The starting design is a nanobody directed at a phage protein from Paenibacillaceae.

Target sequence: MSDFTVIFTDDTELAEHEAVNKGYRNDVFVKIQEDYYNLKVYDIVRLKQDFESEVEAYGYYSVEPNLVLVTEVSTDNVMKIIAQLYEDGYFHHLKPVDKKIFDLV

Starting nanobody, numbered sequentially rather than by an antibody scheme: QVQLVETGGGLVQPGGSLRLSCTASGFRFSTNWMTWYRQAPGKQRELVAVITPSGSKTNYTDSVRGRFTISRDNTKNMVYLQMNSLKPEDTAVYYCNVITGDSWGQGTQVTVSS

The predicted pose of the binder on its target:
Amino acid sequence: MSDFTVIFTDDTELAEHEAVNKGYRNDVFVKIQEDYYNLKVYDIVRLKQDFESEVEAYGYYSVEPNLVLVTEVSTDNVMKIIAQLYEDGYFHHLKPVDKKIFDLV
Amino acid sequence: QVQLVETGGGLVQPGGSLRLSCTASGFRFSTNWMTWYRQAPGKQRELVAVITPSGSKTNYTDSVRGRFTISRDNTKNMVYLQMNSLKPEDTAVYYCNVITGDSWGQGTQVTVSS
């Protein structure tokens, strides 16, 4: 059914526990055909903290196109959200990352 | 607006060492994967090294593995490239970037001459 693959580059139980506690996860990649997309996944609590910190320091917070706000940064919820984003055509508007980063093993 | 400033390049003999620095601003540094690229004259820009947002994992192109070390300091918004055992083929302009970035700094020239 799905034409995409989700890759967590740090897929340990410790990494998931830390992601839920921190309210963000940056090791999320979505492969669609030969292209790879990076997502920055936040819950609202952590995004608010980062917003306040950045505005205090620099006067603004620049929202990147690959930022996704979710209710919880758990693997199951992130997988569900990515499936919905794929169906909604979200990745059409993102620039893929250099896939050579995955050749560096 | 993304700003990347690379420093630390220079002229060095084969077998020597250099440490490159990259100061980054205009994006949320601590949540982004960072990279080093290099571009030799007449060649395409090539990926050299990559580091995770936390700094917990790194990876390298085969030609530099074991000689180069990427690191970061999220408190200073800085990325580093320690280059040891330098060879003439490492001669290039070195650039840092965020993995989603499409703009580049001026780079820093590394020249290794025998």

All structures and effects on binding here come from computation, not experiment. In CDR1, binder R28 forms salt bridges with target D50 and E54, while W33 rests against target T9 and F29. CDR2 and the framework cover target L104, and CDR3's I99 meets target F29, N38 and V97. Each variant makes one replacement in the incumbent, the best design so far.

## Variant 1

How would P53G change the predicted interaction with the target?

Result: It likely wouldn't change it. Proline in CDR2 leans on target N26, which glycine only grazes, so that contact seems dispensable.

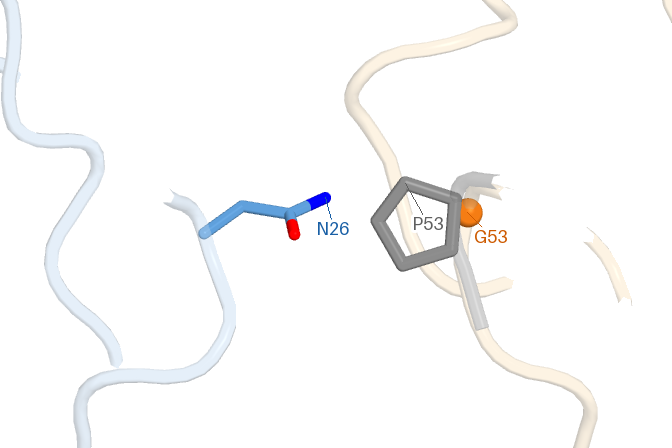
P53G beside target N26, with the old side chain gray, the new one orange and target residues blue. Each close-up shows one of several predicted models, with close polar atoms joined by dashes; the text counts only contacts that most of the models share.

## Variant 2

I need predicted binding at least as good as the incumbent's. Does T52V clear that bar?

Result: Yes, and surpasses it, becoming the incumbent. Neither side chain at this CDR2 position steadily touches the target, and binder T31 loses a backbone hydrogen bond to target N26. The contacts don't explain the gain.

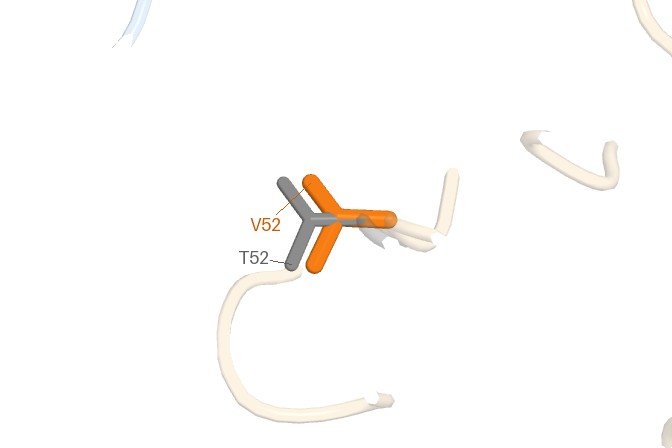
T52V, with no target residue near enough to draw.

## Variant 3

True or false: T31S would cost some predicted binding.

Result: False; it is retained. Threonine in CDR1 touches target Y24 and K40 and hydrogen-bonds to the lysine. Serine gives up those contacts, but keeps a backbone bond to Y24 and adds one to target N26.

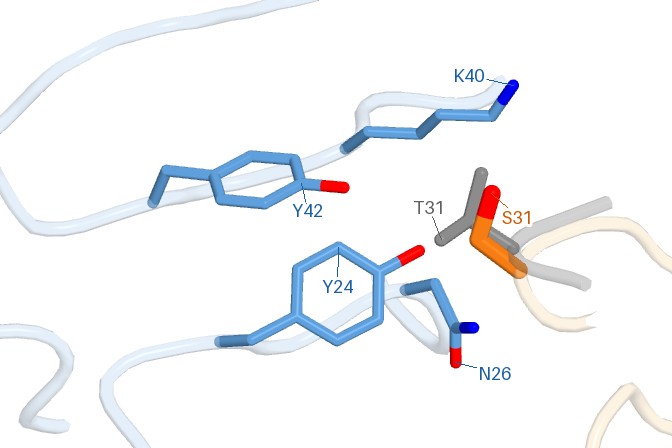
T31S among target Y24, N26, K40 and Y42.

## Variant 4

What happens to modelled binding with I99Q?

Result: It gets far weaker. Isoleucine nestles among target F29, N38, V97 and I101, whereas the glutamine variant cannot be placed reliably. A polar amide probably suits this largely hydrophobic patch poorly.

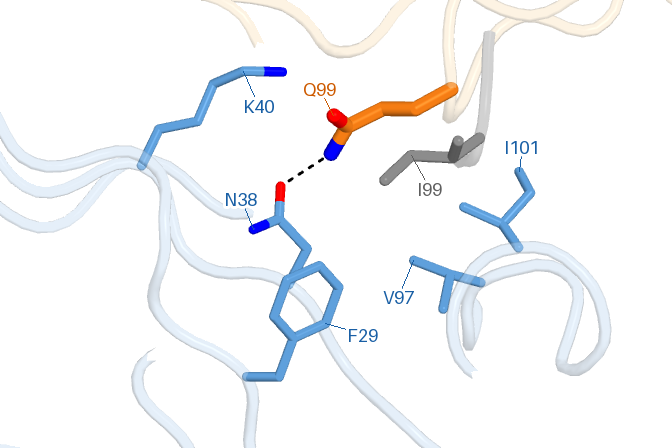
I99Q with target F29, N38, V97 and I101.

## Variant 5

I'm tempted to drop T31F from the panel. Would I miss a better predicted binder?

Result: No, drop it; predicted binding declines sharply. No dependable binding arrangement emerges. The ring may be too bulky for the space threonine occupies beside target Y24 and K40.

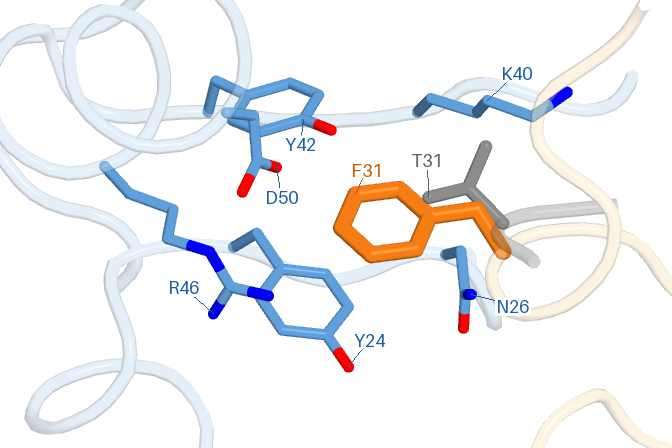
T31F near target Y24, N26, K40 and Y42.

## Variant 6

Would N32F make a stronger or weaker predicted binder?

Result: Much weaker. Asparagine in CDR1 hydrogen-bonds to target E64. Phenylalanine instead presses against target K40 and E64, and binder K57 loses its salt bridge to target D10. A large nonpolar ring seems ill-suited to these charged neighbours.

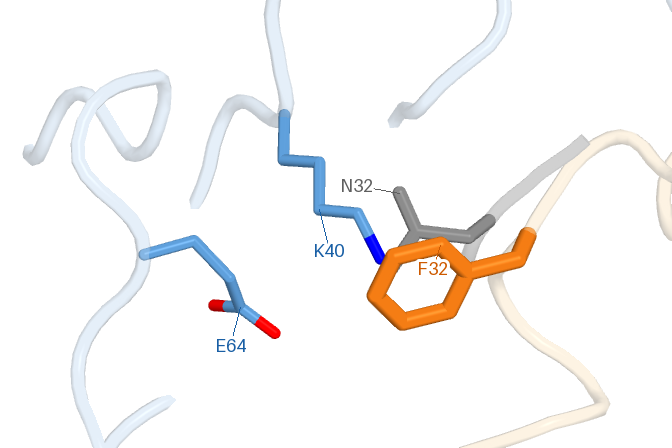
N32F beside target K40 and E64.

## Variant 7

How would R28T alter the modelled interaction?

Result: It would hardly alter it. Arginine has a salt bridge to target E54 and hydrogen bonds to target Y61 and S62. Threonine keeps only the backbone bond to target E64, suggesting that arginine's many contacts bring little net benefit.

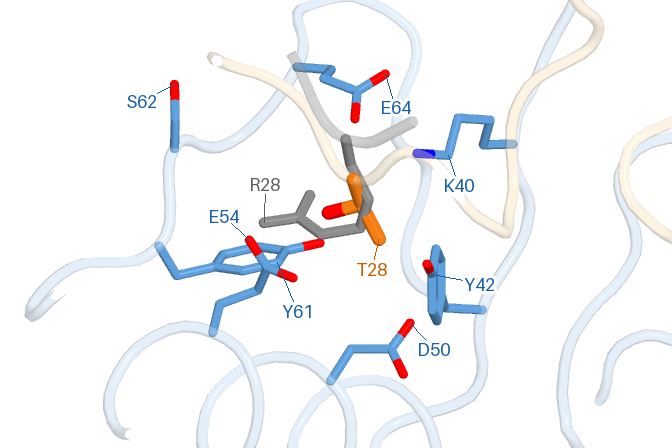
R28T with target D50, E54, Y61, S62 and E64.

## Variant 8

Does N59K at least match the incumbent's predicted binding?

Result: Yes, it exceeds it and is carried forward. Asparagine in CDR2 touches target L104 and hydrogen-bonds to its backbone. Lysine trades that bond for contact with both L104 and target V105. Binder Y60 gains a backbone-to-backbone bond with V105, and binder R65 also reaches it. A firmer hold on the end of the target chain plausibly explains the gain.

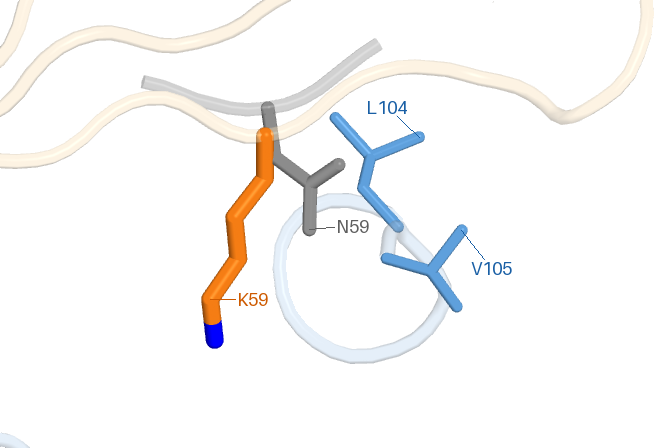
N59K beside target L104 and V105.

## Variant 9

True or false: P53Y would sacrifice some computed binding.

Result: False; it holds steady. Tyrosine keeps proline's contact with target N26 and adds target Y24. Losses elsewhere may offset this, including binder R28's salt bridge to target E54 and binder N32's hydrogen bond to target K40.

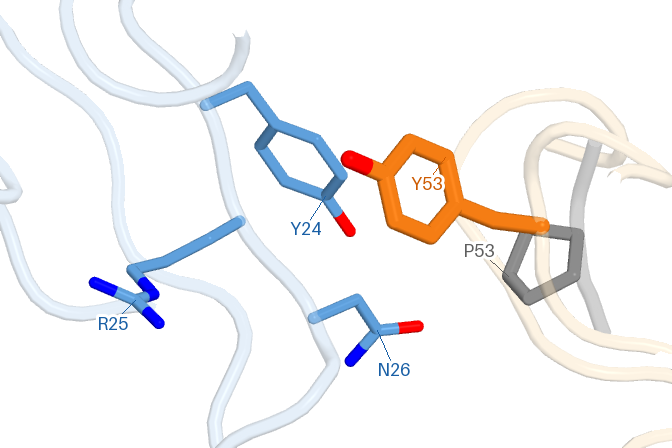
P53Y near target Y24, R25 and N26.

## Variant 10

What does K59I do to predicted binding?

Result: It weakens it. Isoleucine still touches target L104, but the contacts that binder positions 59, 60 and 65 make with target V105 all vanish, and binder V50 leaves L104. Lysine's reach, or perhaps its charge near the chain's terminal carboxylate, appears to matter.

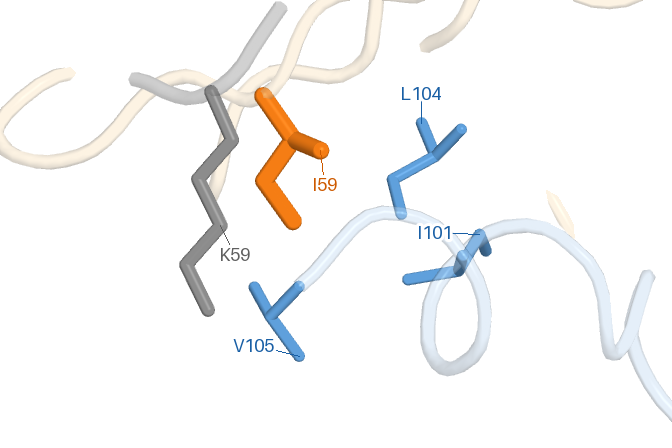
K59I with target I101, L104 and V105.

## Variant 11

Would skipping T31V mean overlooking a better predicted binder?

Result: No, it is expected to bind about the same. Valine resembles threonine in shape and still touches target Y24 and K40, though hydrogen bonds to K40 and target N26 disappear. With serine tolerated and phenylalanine not, small size seems more important than the hydroxyl.

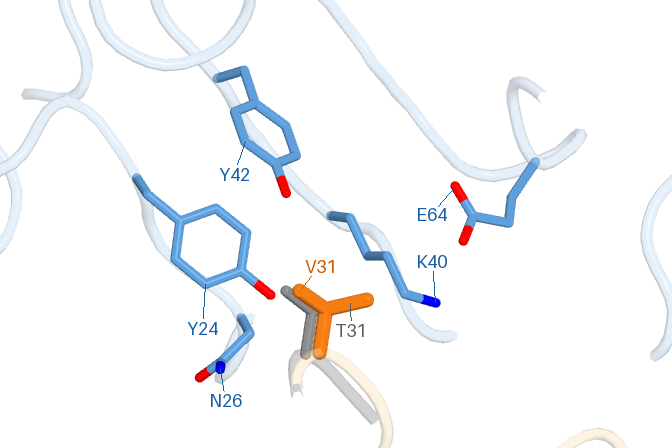
T31V among target Y24, N26, K40 and Y42.

## Variant 12

Would you call R28H a stronger or weaker modelled binder?

Result: Stronger, so it becomes the incumbent. Arginine's salt bridges to target E54 and E64 go, while histidine lies against target D50, E54 and Y61 and bonds to E64 through its backbone. The compact ring may fit this surface better than a long, flexible side chain, while offering more contact than threonine.

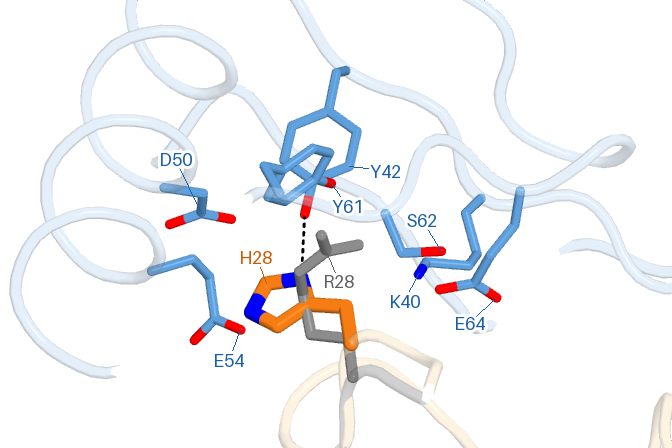
R28H with target D50, E54, Y61 and E64.

## Variant 13

How would N32K affect the computed interaction?

Result: It would weaken it greatly. Lysine turns asparagine's hydrogen bond with target E64 into a salt bridge, but binder H28 loses its contacts with target D50 and E64, and binder D102 leaves target K95. The longer side chain may displace the loop, and nearby target K40 may repel its charge.

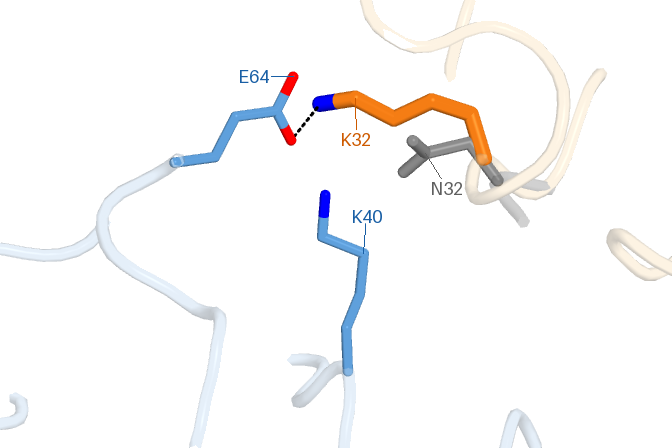
N32K beside target K40 and E64.

## Variant 14

If the incumbent's predicted binding is the bar, does N32S clear it?

Result: Yes, it matches it, though the incumbent stays. Serine hydrogen-bonds to target K40 in place of target E64, and binder H28 and T31 also gain contact with K40. A short polar side chain can apparently use either partner.

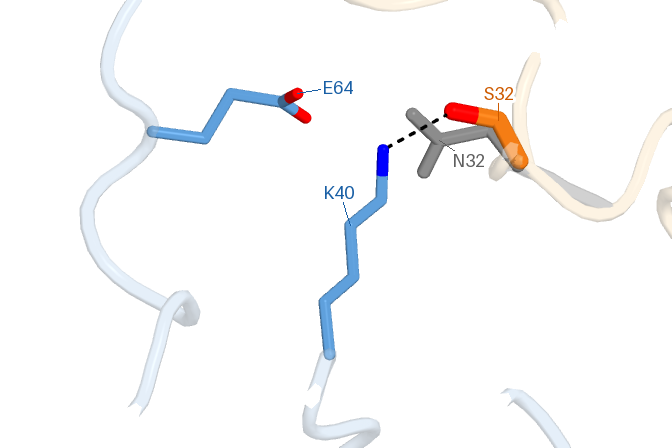
N32S near target K40 and E64.

## Variant 15

True or false: I99R would forfeit some modelled binding.

Result: True, and the loss is large. With arginine replacing the isoleucine that meets target F29, N38 and V97, the model finds no trustworthy placement. As with glutamine, the patch seems to disfavor a longer, polar side chain.

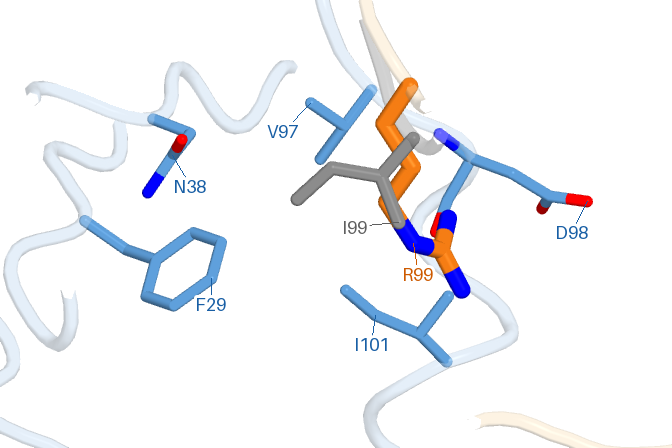
I99R, laid onto the earlier design's pose, with target F29, N38, V97, D98 and I101.

## Variant 16

What happens to predicted binding if P53Y is made now that the incumbent carries H28?

Result: Nothing really; it is roughly unchanged. Tyrosine again touches target Y24 as well as N26, while binder W33 loses its hydrogen bond to the N26 backbone. The added contact brings no evident advantage.

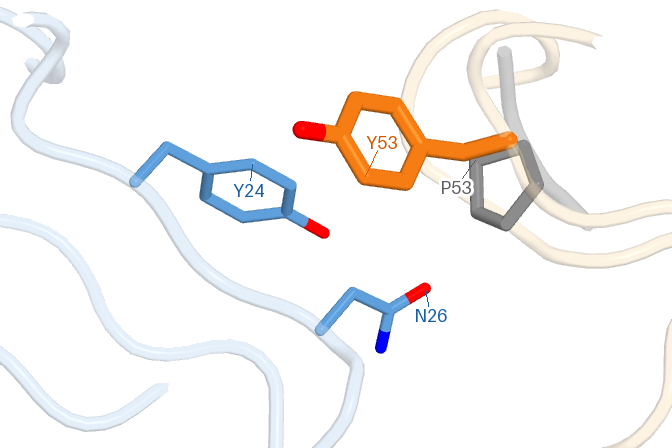
P53Y beside target Y24 and N26.

## Variant 17

Would leaving out N32Q mean passing up a better predicted binder?

Result: No; computed binding declines. Glutamine preserves the hydrogen bond to target E64, yet binder H28 loses its contacts with target D50 and E64, as it does with lysine at 32. Even one extra methylene may shift CDR1 unfavorably.

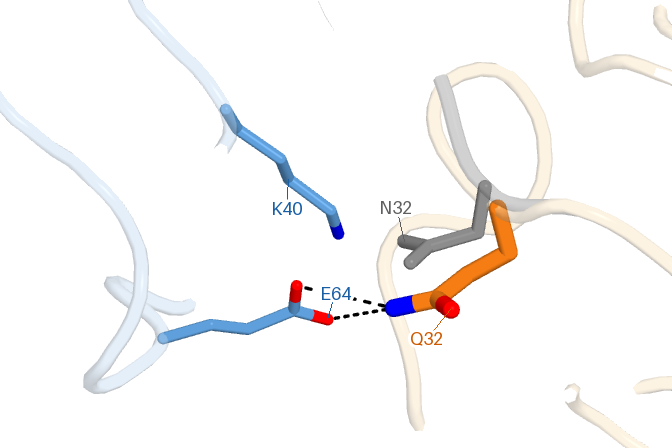
N32Q with target K40 and E64.

## The resulting design

The best design combines R28H, T52V and N59K. It is predicted to bind far better than the start, with moderate confidence in the modelled interface.

Final sequence: QVQLVETGGGLVQPGGSLRLSCTASGFHFSTNWMTWYRQAPGKQRELVAVIVPSGSKTKYTDSVRGRFTISRDNTKNMVYLQMNSLKPEDTAVYYCNVITGDSWGQGTQVTVSS

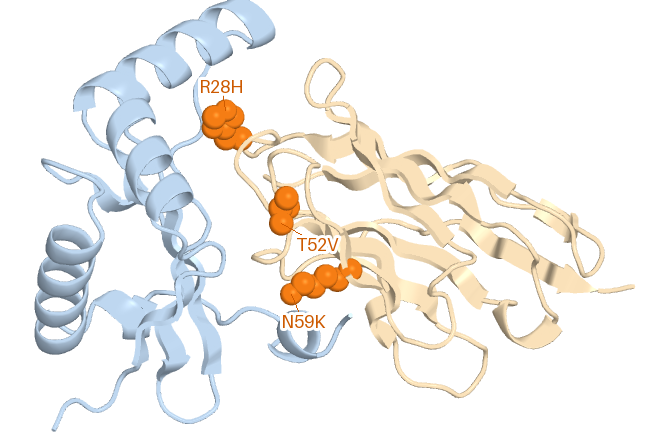
The final complex, with the target pale blue, the binder pale orange and side chains that differ from the start as orange spheres.

## What the target wants

The predictions favor hydrophobic isoleucine at binder position 99, against target F29 and V97, and lysine at 59, where it and its neighbours engage target L104 and V105. They prefer histidine at 28, against target D50, E54 and Y61, and valine at 52, for reasons the contacts leave open. Position 31 suits a small side chain and 32 a short polar one, while 53 accepts glycine, proline or tyrosine. Binder W33, Y37, L47, K57 and D102 also form part of the interface, but their importance is untested.

The predictions argue against glutamine or arginine at 99, isoleucine at 59, a bulky ring at 31 and anything larger than asparagine at 32. On this target, fit appears to count for more than an extra salt bridge.